Mutating a minibinder against a bacterial pyridoxamine 5'-phosphate oxidase family protein

Target sequence: MSDTTLSRAGLLTFLREHRYGALGTRADDGSPQVALMGLAVTDDFEFVFDTLATTRKVANLRRDARCALTFGSTGGADHRTLQVEGLADELHGAELERLKQSYFAAFPQGRERASWPGLTYWRVRPHWARFSDFGATPPLVLTHDATALANLR

Starting binder, 89 residues: GKSIKDLGGEDKEELREEYEKIMEVIREQIKILFKLMKRLIRRYERFMNSGPSPEKRKIAKAIYDEQMEILEDAIQYYMIRLDQIAALM

Folding the sequences together gives this model.
Amino acid sequence: MSDTTLSRAGLLTFLREHRYGALGTRADDGSPQVALMGLAVTDDFEFVFDTLATTRKVANLRRDARCALTFGSTGGADHRTLQVEGLADELHGAELERLKQSYFAAFPQGRERASWPGLTYWRVRPHWARFSDFGATPPLVLTHDATALANLR
Amino acid sequence: GKSIKDLGGEDKEELREEYEKIMEVIREQIKILFKLMKRLIRRYERFMNSGPSPEKRKIAKAIYDEQMEILEDAIQYYMIRLDQIAALM
């Protein structure tokens, strides 16, 4: 069985090159809502973003931590995408300080807004992800659960 | 320095200076949006603290939430532009 390769380093490189994704959350009535987000990623596939506490995405996530992400472009020569399903948690304390630095490494301009009143920081931990490269022949599609992501080399 | 090397260095620095000017314009737009957000927050808080009826609170919250989201979307757009320009330098 051919193991057509997506390494941990390869996936992280893709995510750091395609750092703007769509974040899906659920409204109170269950309706889907999406917003464009800048997302940093740690080596352990923690996705990190900032947002103001007053937005509807924060109200949604505080009520229902389930969320989804998608990354990639359908334009040009790059036909790679990633779909992610996971749980969001609001960051506080030591985890906030650690992940804030990962976020600033990806988005240095985020340091300027760190003093904004009401700014919150969030992590998405995936339990499911699907990487696709439709430019490959045949198309590459690789699905990972949380264990597979943790063990990715 | 040799003249070709010096000229190349000056051309590169001129391009960097132009990108820095563009980035500063974008930062000014973000500052304006942030000031609008602060004003919106203060106006909303004053209204809510004035003791409005439950129905007026619901309406005000809906308008506030929508206006905050619009401002955040605009800020995110300019943040993306800053990141893109910085990557060219």

The site on this oxidase family protein includes strand residues Y20, L36 and L52, loop residues T54, T55, F107 and W116, and helical residues R56, Q109, E112 and R113. From binder helix 1, R27 forms a salt bridge with target E112, while I30 and F34 lie against W116. From helix 2, E72 touches target T55, I75 meets W116, Q76 hydrogen bonds to the L36 backbone, M79 rests on R113, I80 on Y20 and L36, and D83 on F107.

All structures and binding outcomes here are computed, and none has been measured. Each variant is built on the best design so far, the baseline, and mutations always refer to the binder.

1. As long as E72Q and L82I are included, the binder is predicted to track the baseline closely. Both sit in helix 2. Where E72 touches only target T55, the neutral Q72 also reaches L52 and hydrogen bonds to T54, and I82 settles against Q109, which L82 only grazes. The added contacts bring no net benefit, so neither mutation is kept.

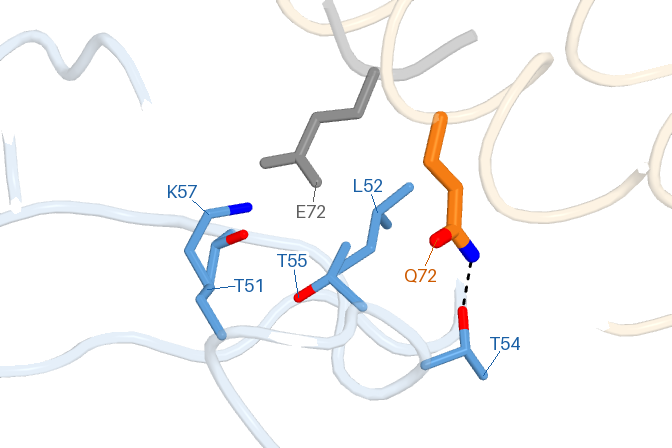
E72Q with the old side chain in gray, the new one in orange, and target residues including L52, T54 and T55 in blue. Only one of the repeated predictions is pictured each time, with dashes for its possible hydrogen bonds; the discussion ignores those that don't recur across predictions.

2. I4L in the binder: likely on par with the baseline. Neither side chain at this loop position holds a contact with the target. The pose shifts, losing contacts that include the R27 salt bridge and gaining others, such as binder M37 on target W116. Nothing local explains the shift, and I4 stays.

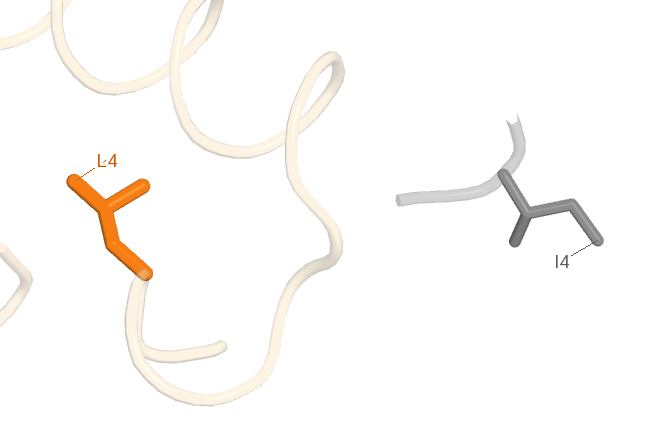
I4L with the old binder laid onto the new pose and no target residue near enough to draw.

3. Carrying E69K and D83N, the binder is probably weaker than the baseline, and it cannot be placed on the target with confidence. In the baseline, E69 brushes target R56 and D83 lies on F107. Removing both acids from helix 2 and putting a lysine near an arginine may be electrostatically unfavorable, but this variant cannot separate the two effects. Both are dropped.

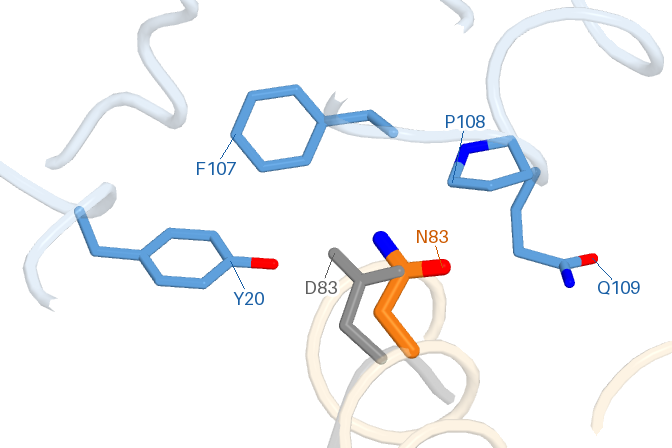
D83N laid onto the earlier design's pose, with target Y20, F107, P108 and Q109.

4. With K2I included, the binder is expected to stay level with the baseline. This loop residue has no lasting target contact as either lysine or isoleucine. The pose again slides, giving up the R27 salt bridge while binder M37 finds target W116. The mutation is not carried forward.

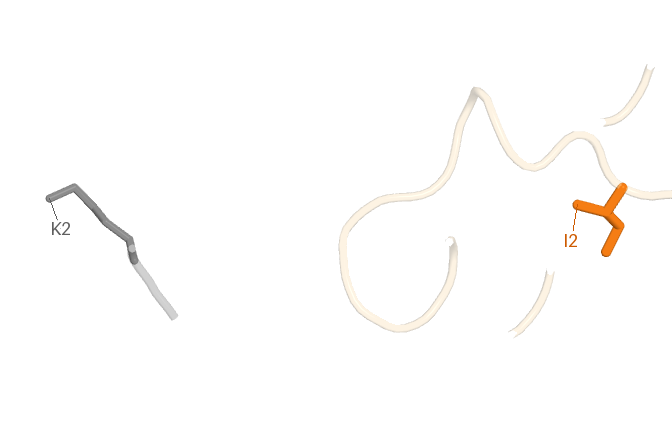
K2I with the old binder laid onto the new pose and no target residue within drawing range.

5. E72W in the binder: predicted binding about equal to the baseline. The large indole trades the contact with target T55 for T51, L52, R113 and L119. In the shifted pose, binder D83 gains a salt bridge with target R19 while R27 loses its own with E112. The gains and losses may simply cancel, and E72 stays.

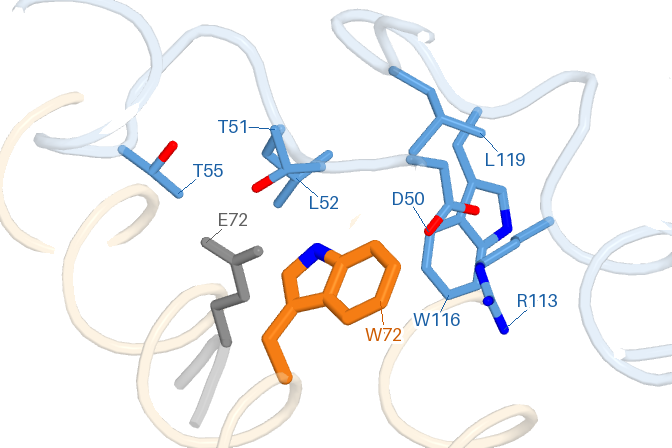
E72W among target residues including T51, L52, R113 and L119.

6. Carrying M68R, the binder is probably stronger than the baseline. M68, in helix 2, hardly reaches target T54, whereas R68 hydrogen bonds to its backbone. Arginine is long and offers donors that methionine lacks, which plausibly suits an exposed carbonyl in this loop. This variant becomes the baseline.

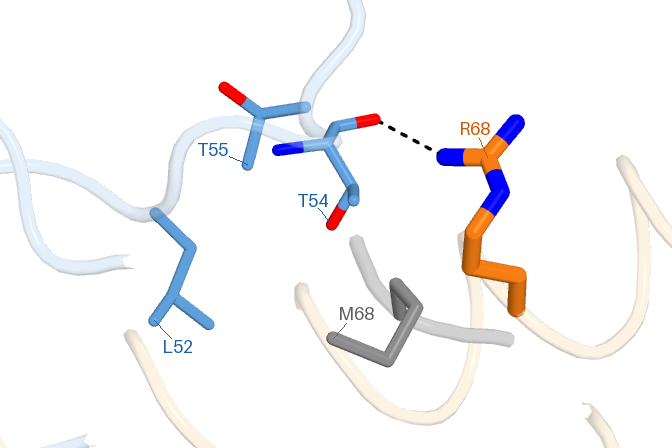
M68R beside target L52, T54 and T55.

7. As long as I30L is included, the binder is predicted to fall far below the baseline. I30 presses on target W116 from helix 1, and the leucine version yields no reliable pose. The two side chains have the same size but branch differently, so I infer that the fit depends on shape, either against the indole or within the binder itself. I30 stays.

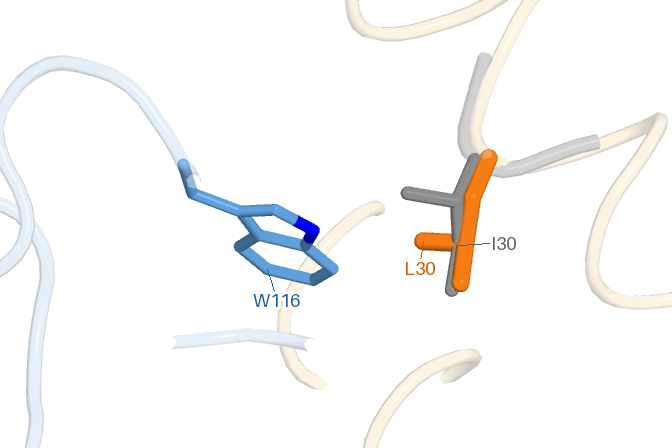
I30L laid onto the earlier design's pose, next to target W116.

8. E72F and I80P in the binder: likely a poorer binder than the baseline. In the current baseline, E72 hydrogen bonds to target T54 and touches T55. F72 instead lies against D50, L52, W116 and L119 in a different pose, while P80 keeps Y20 but loses L36. Proline tends to disrupt a helix, making it a reasonable suspect, though neither mutation is tested alone. Both are discarded.

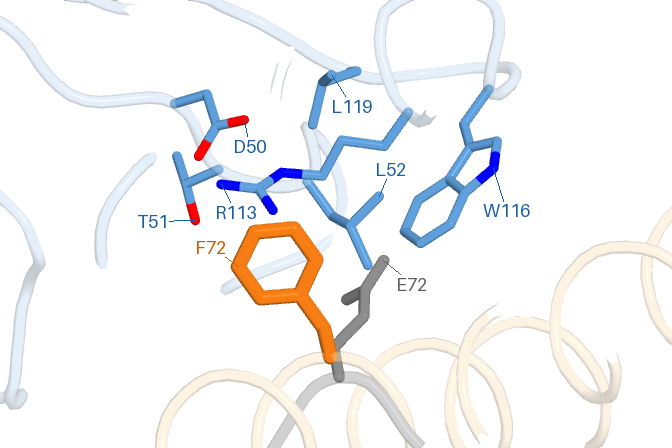
E72F with the old binder laid onto the new pose, near target D50, L52, W116 and L119.

9. Carrying E69Q, the binder is probably weaker than the baseline. Q69 still lies against target R56 and even adds a hydrogen bond to it, while binder R68 switches from the T54 backbone to its side chain. The lost negative charge near R56 may matter more than the new bond, or the change at R68 may be costly. E69 is retained.

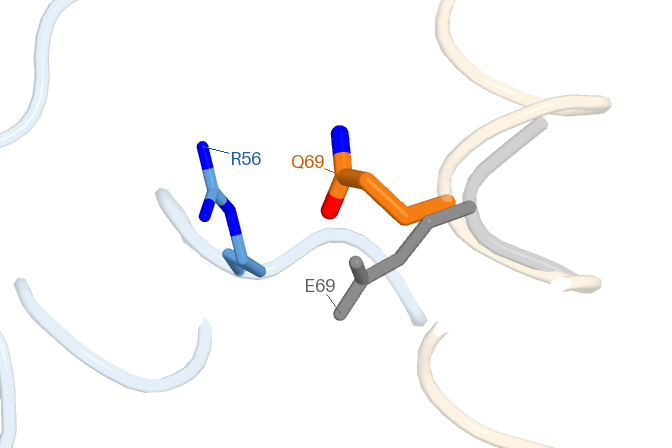
E69Q facing target R56.

10. With E69K included, the binder is expected to underperform the baseline by a wide margin. E69 rests against target R56, but with lysine there no dependable pose emerges. Together with variants 3 and 9, this suggests a preference for negative charge: a neutral amide does worse, and a cation facing the arginine does much worse. The mutation is dropped.

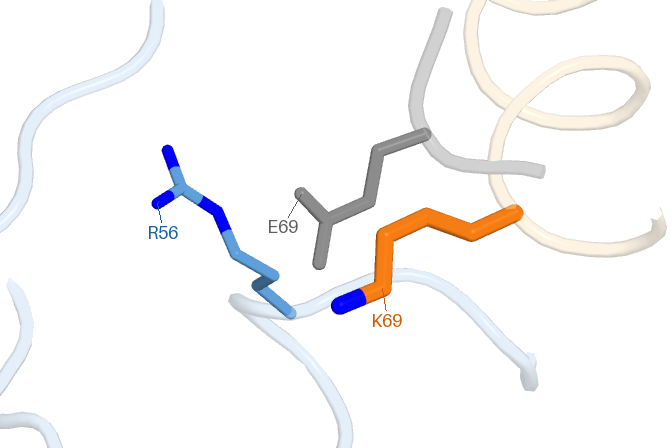
E69K beside target R56.

11. R27H and I75W in the binder: likely a far poorer binder than the baseline, with no trustworthy pose. R27 pairs with target E112 and hydrogen bonds to Q109, and I75 fits against L52 and W116. Histidine is shorter and mostly neutral, and tryptophan may be too bulky for that space. Either could be responsible, and neither is kept.

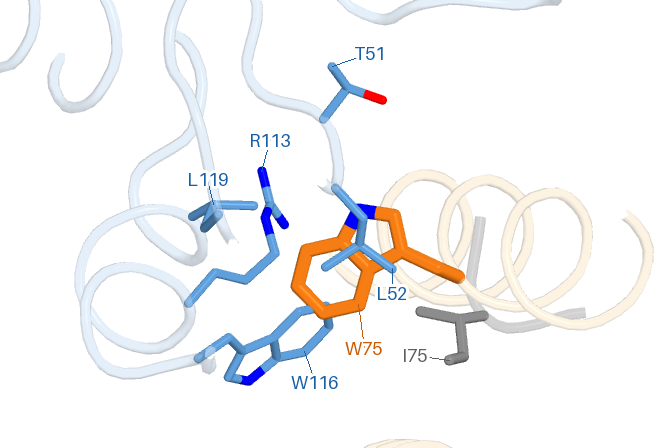
I75W laid onto the earlier design's pose, with target residues including L52, R113 and W116.

12. Carrying E72N and Q84R, the binder is probably no different in strength from the baseline. It does adopt a different pose, in which N72 touches target W116 instead of T54 and T55. R84, also in helix 2, loses the contact Q84 makes with Y20. A tie in another pose says little about either mutation alone, and the baseline stands.

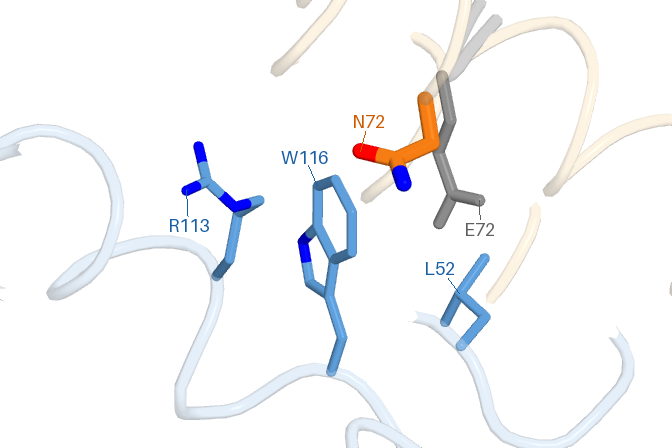
E72N with the old binder laid onto the new pose, near target L52, R113 and W116.

13. As long as F34M is included, the binder is predicted to underperform the baseline. F34 lies on target L52 and W116, while M34 keeps W116 but moves toward E112 and R113. The pose shifts, and despite new contacts elsewhere, binder M23 leaves Q109 and R27 loses its bonds to Q109 and E112. The rigid ring may hold helix 1 in register better than a flexible chain can. F34 stays.

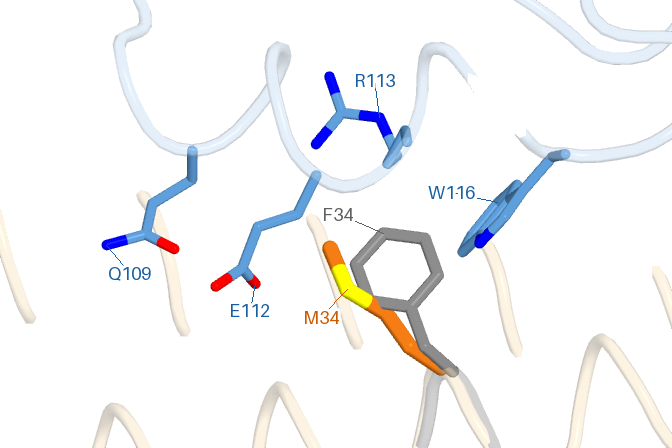
F34M with the old binder laid onto the new pose, near target Q109, E112, R113 and W116.

14. R27M in the binder: likely a poorer binder than the baseline. Methionine can supply neither the salt bridge to target E112 nor the hydrogen bond to Q109, and it makes no stable contact in their place. This single mutation supports a long, positively charged side chain here, so R27 remains.

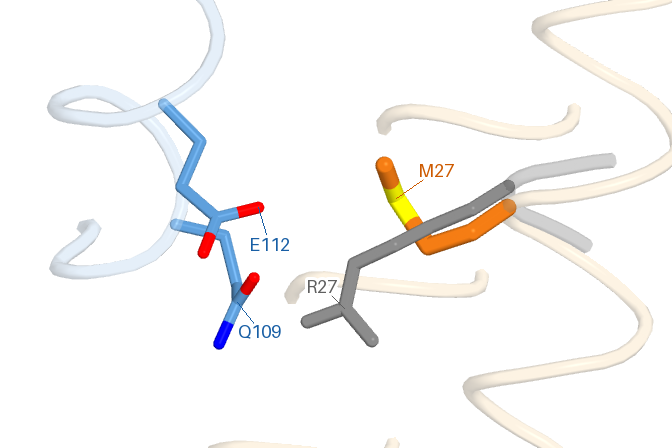
R27M near target Q109 and E112.

15. Carrying L82S, the binder is probably stronger than the baseline. L82 only skims target Q109 and E112, S82 only skims Q109 and R113, and binder R27 actually loses its hydrogen bond to Q109. The contacts do not explain the gain, although a small polar residue might sit more comfortably by this polar patch. This variant becomes the baseline.

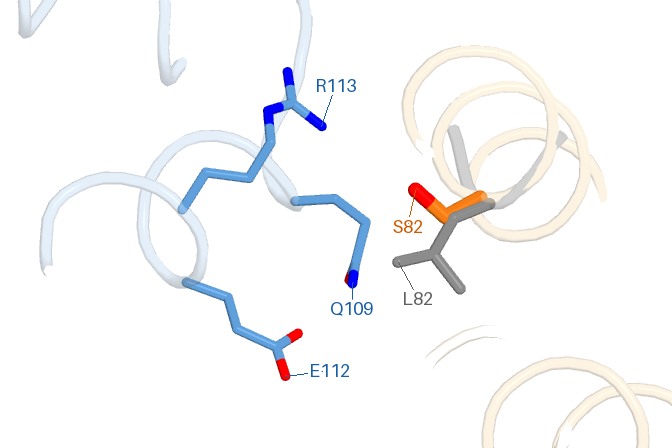
L82S near target Q109, E112 and R113.

16. With E69D and E72N included, the binder is expected to outbind the baseline. D69 keeps both the negative charge and the contact with target R56. N72 preserves the T54 hydrogen bond and the T55 contact of E72, and adds a bond to the T54 backbone. An amide can donate as well as accept, which may suit this loop, but N72 sits elsewhere in variant 12 and the credit here belongs to the pair. Both are kept.

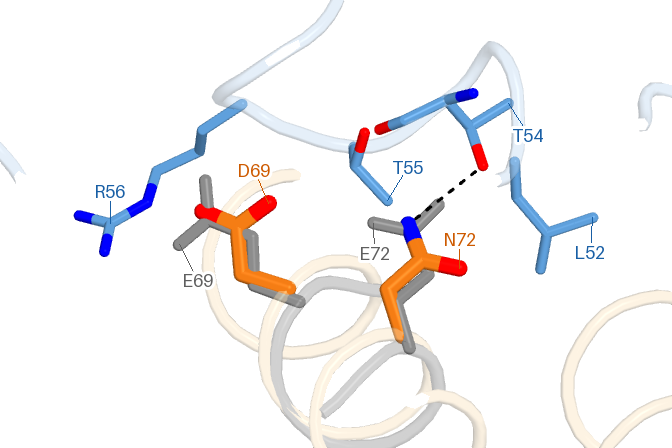
E72N and E69D with target L52, T54, T55 and R56.

The best design overall is variant 16, which carries M68R, E69D, E72N and L82S and is predicted to bind far better than the starting binder, with a confidently modelled interface.

Final sequence: GKSIKDLGGEDKEELREEYEKIMEVIREQIKILFKLMKRLIRRYERFMNSGPSPEKRKIAKAIYDEQRDILNDAIQYYMIRSDQIAALM

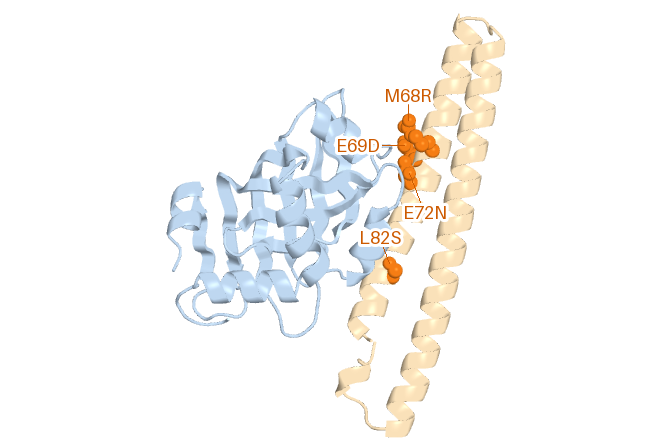
The final complex, with the target in pale blue, the binder in pale orange, and side chains that differ from the start as orange spheres.

So what does this target want? The predictions favor a closely fitted hydrophobic group around target W116 and L52, supplied by binder I30, F34, I75 and M79. Even conservative replacements at 30 and 34 do worse. Binder Q76 on the L36 backbone, I80 on Y20 and L36, and D83 on F107 and R113 complete the modelled interface, though none is tested alone.

Around that center, the predictions favor complementary charges: arginine at binder 27 for target E112, and an acid at 69 for R56. The T54 loop appears to reward hydrogen bond donors, with asparagine at 72 in the company of D69, and arginine at 68, although R68 is not among the final model's firm contacts. At 82, serine is preferred to leucine for reasons that remain unclear.

The changes to avoid are a neutral or positive residue at 69, loss of R27 and, more tentatively, proline at 80 or tryptophan at 75. Extra bulk at 72 and swaps at loop positions 2 and 4 bring no predicted gain.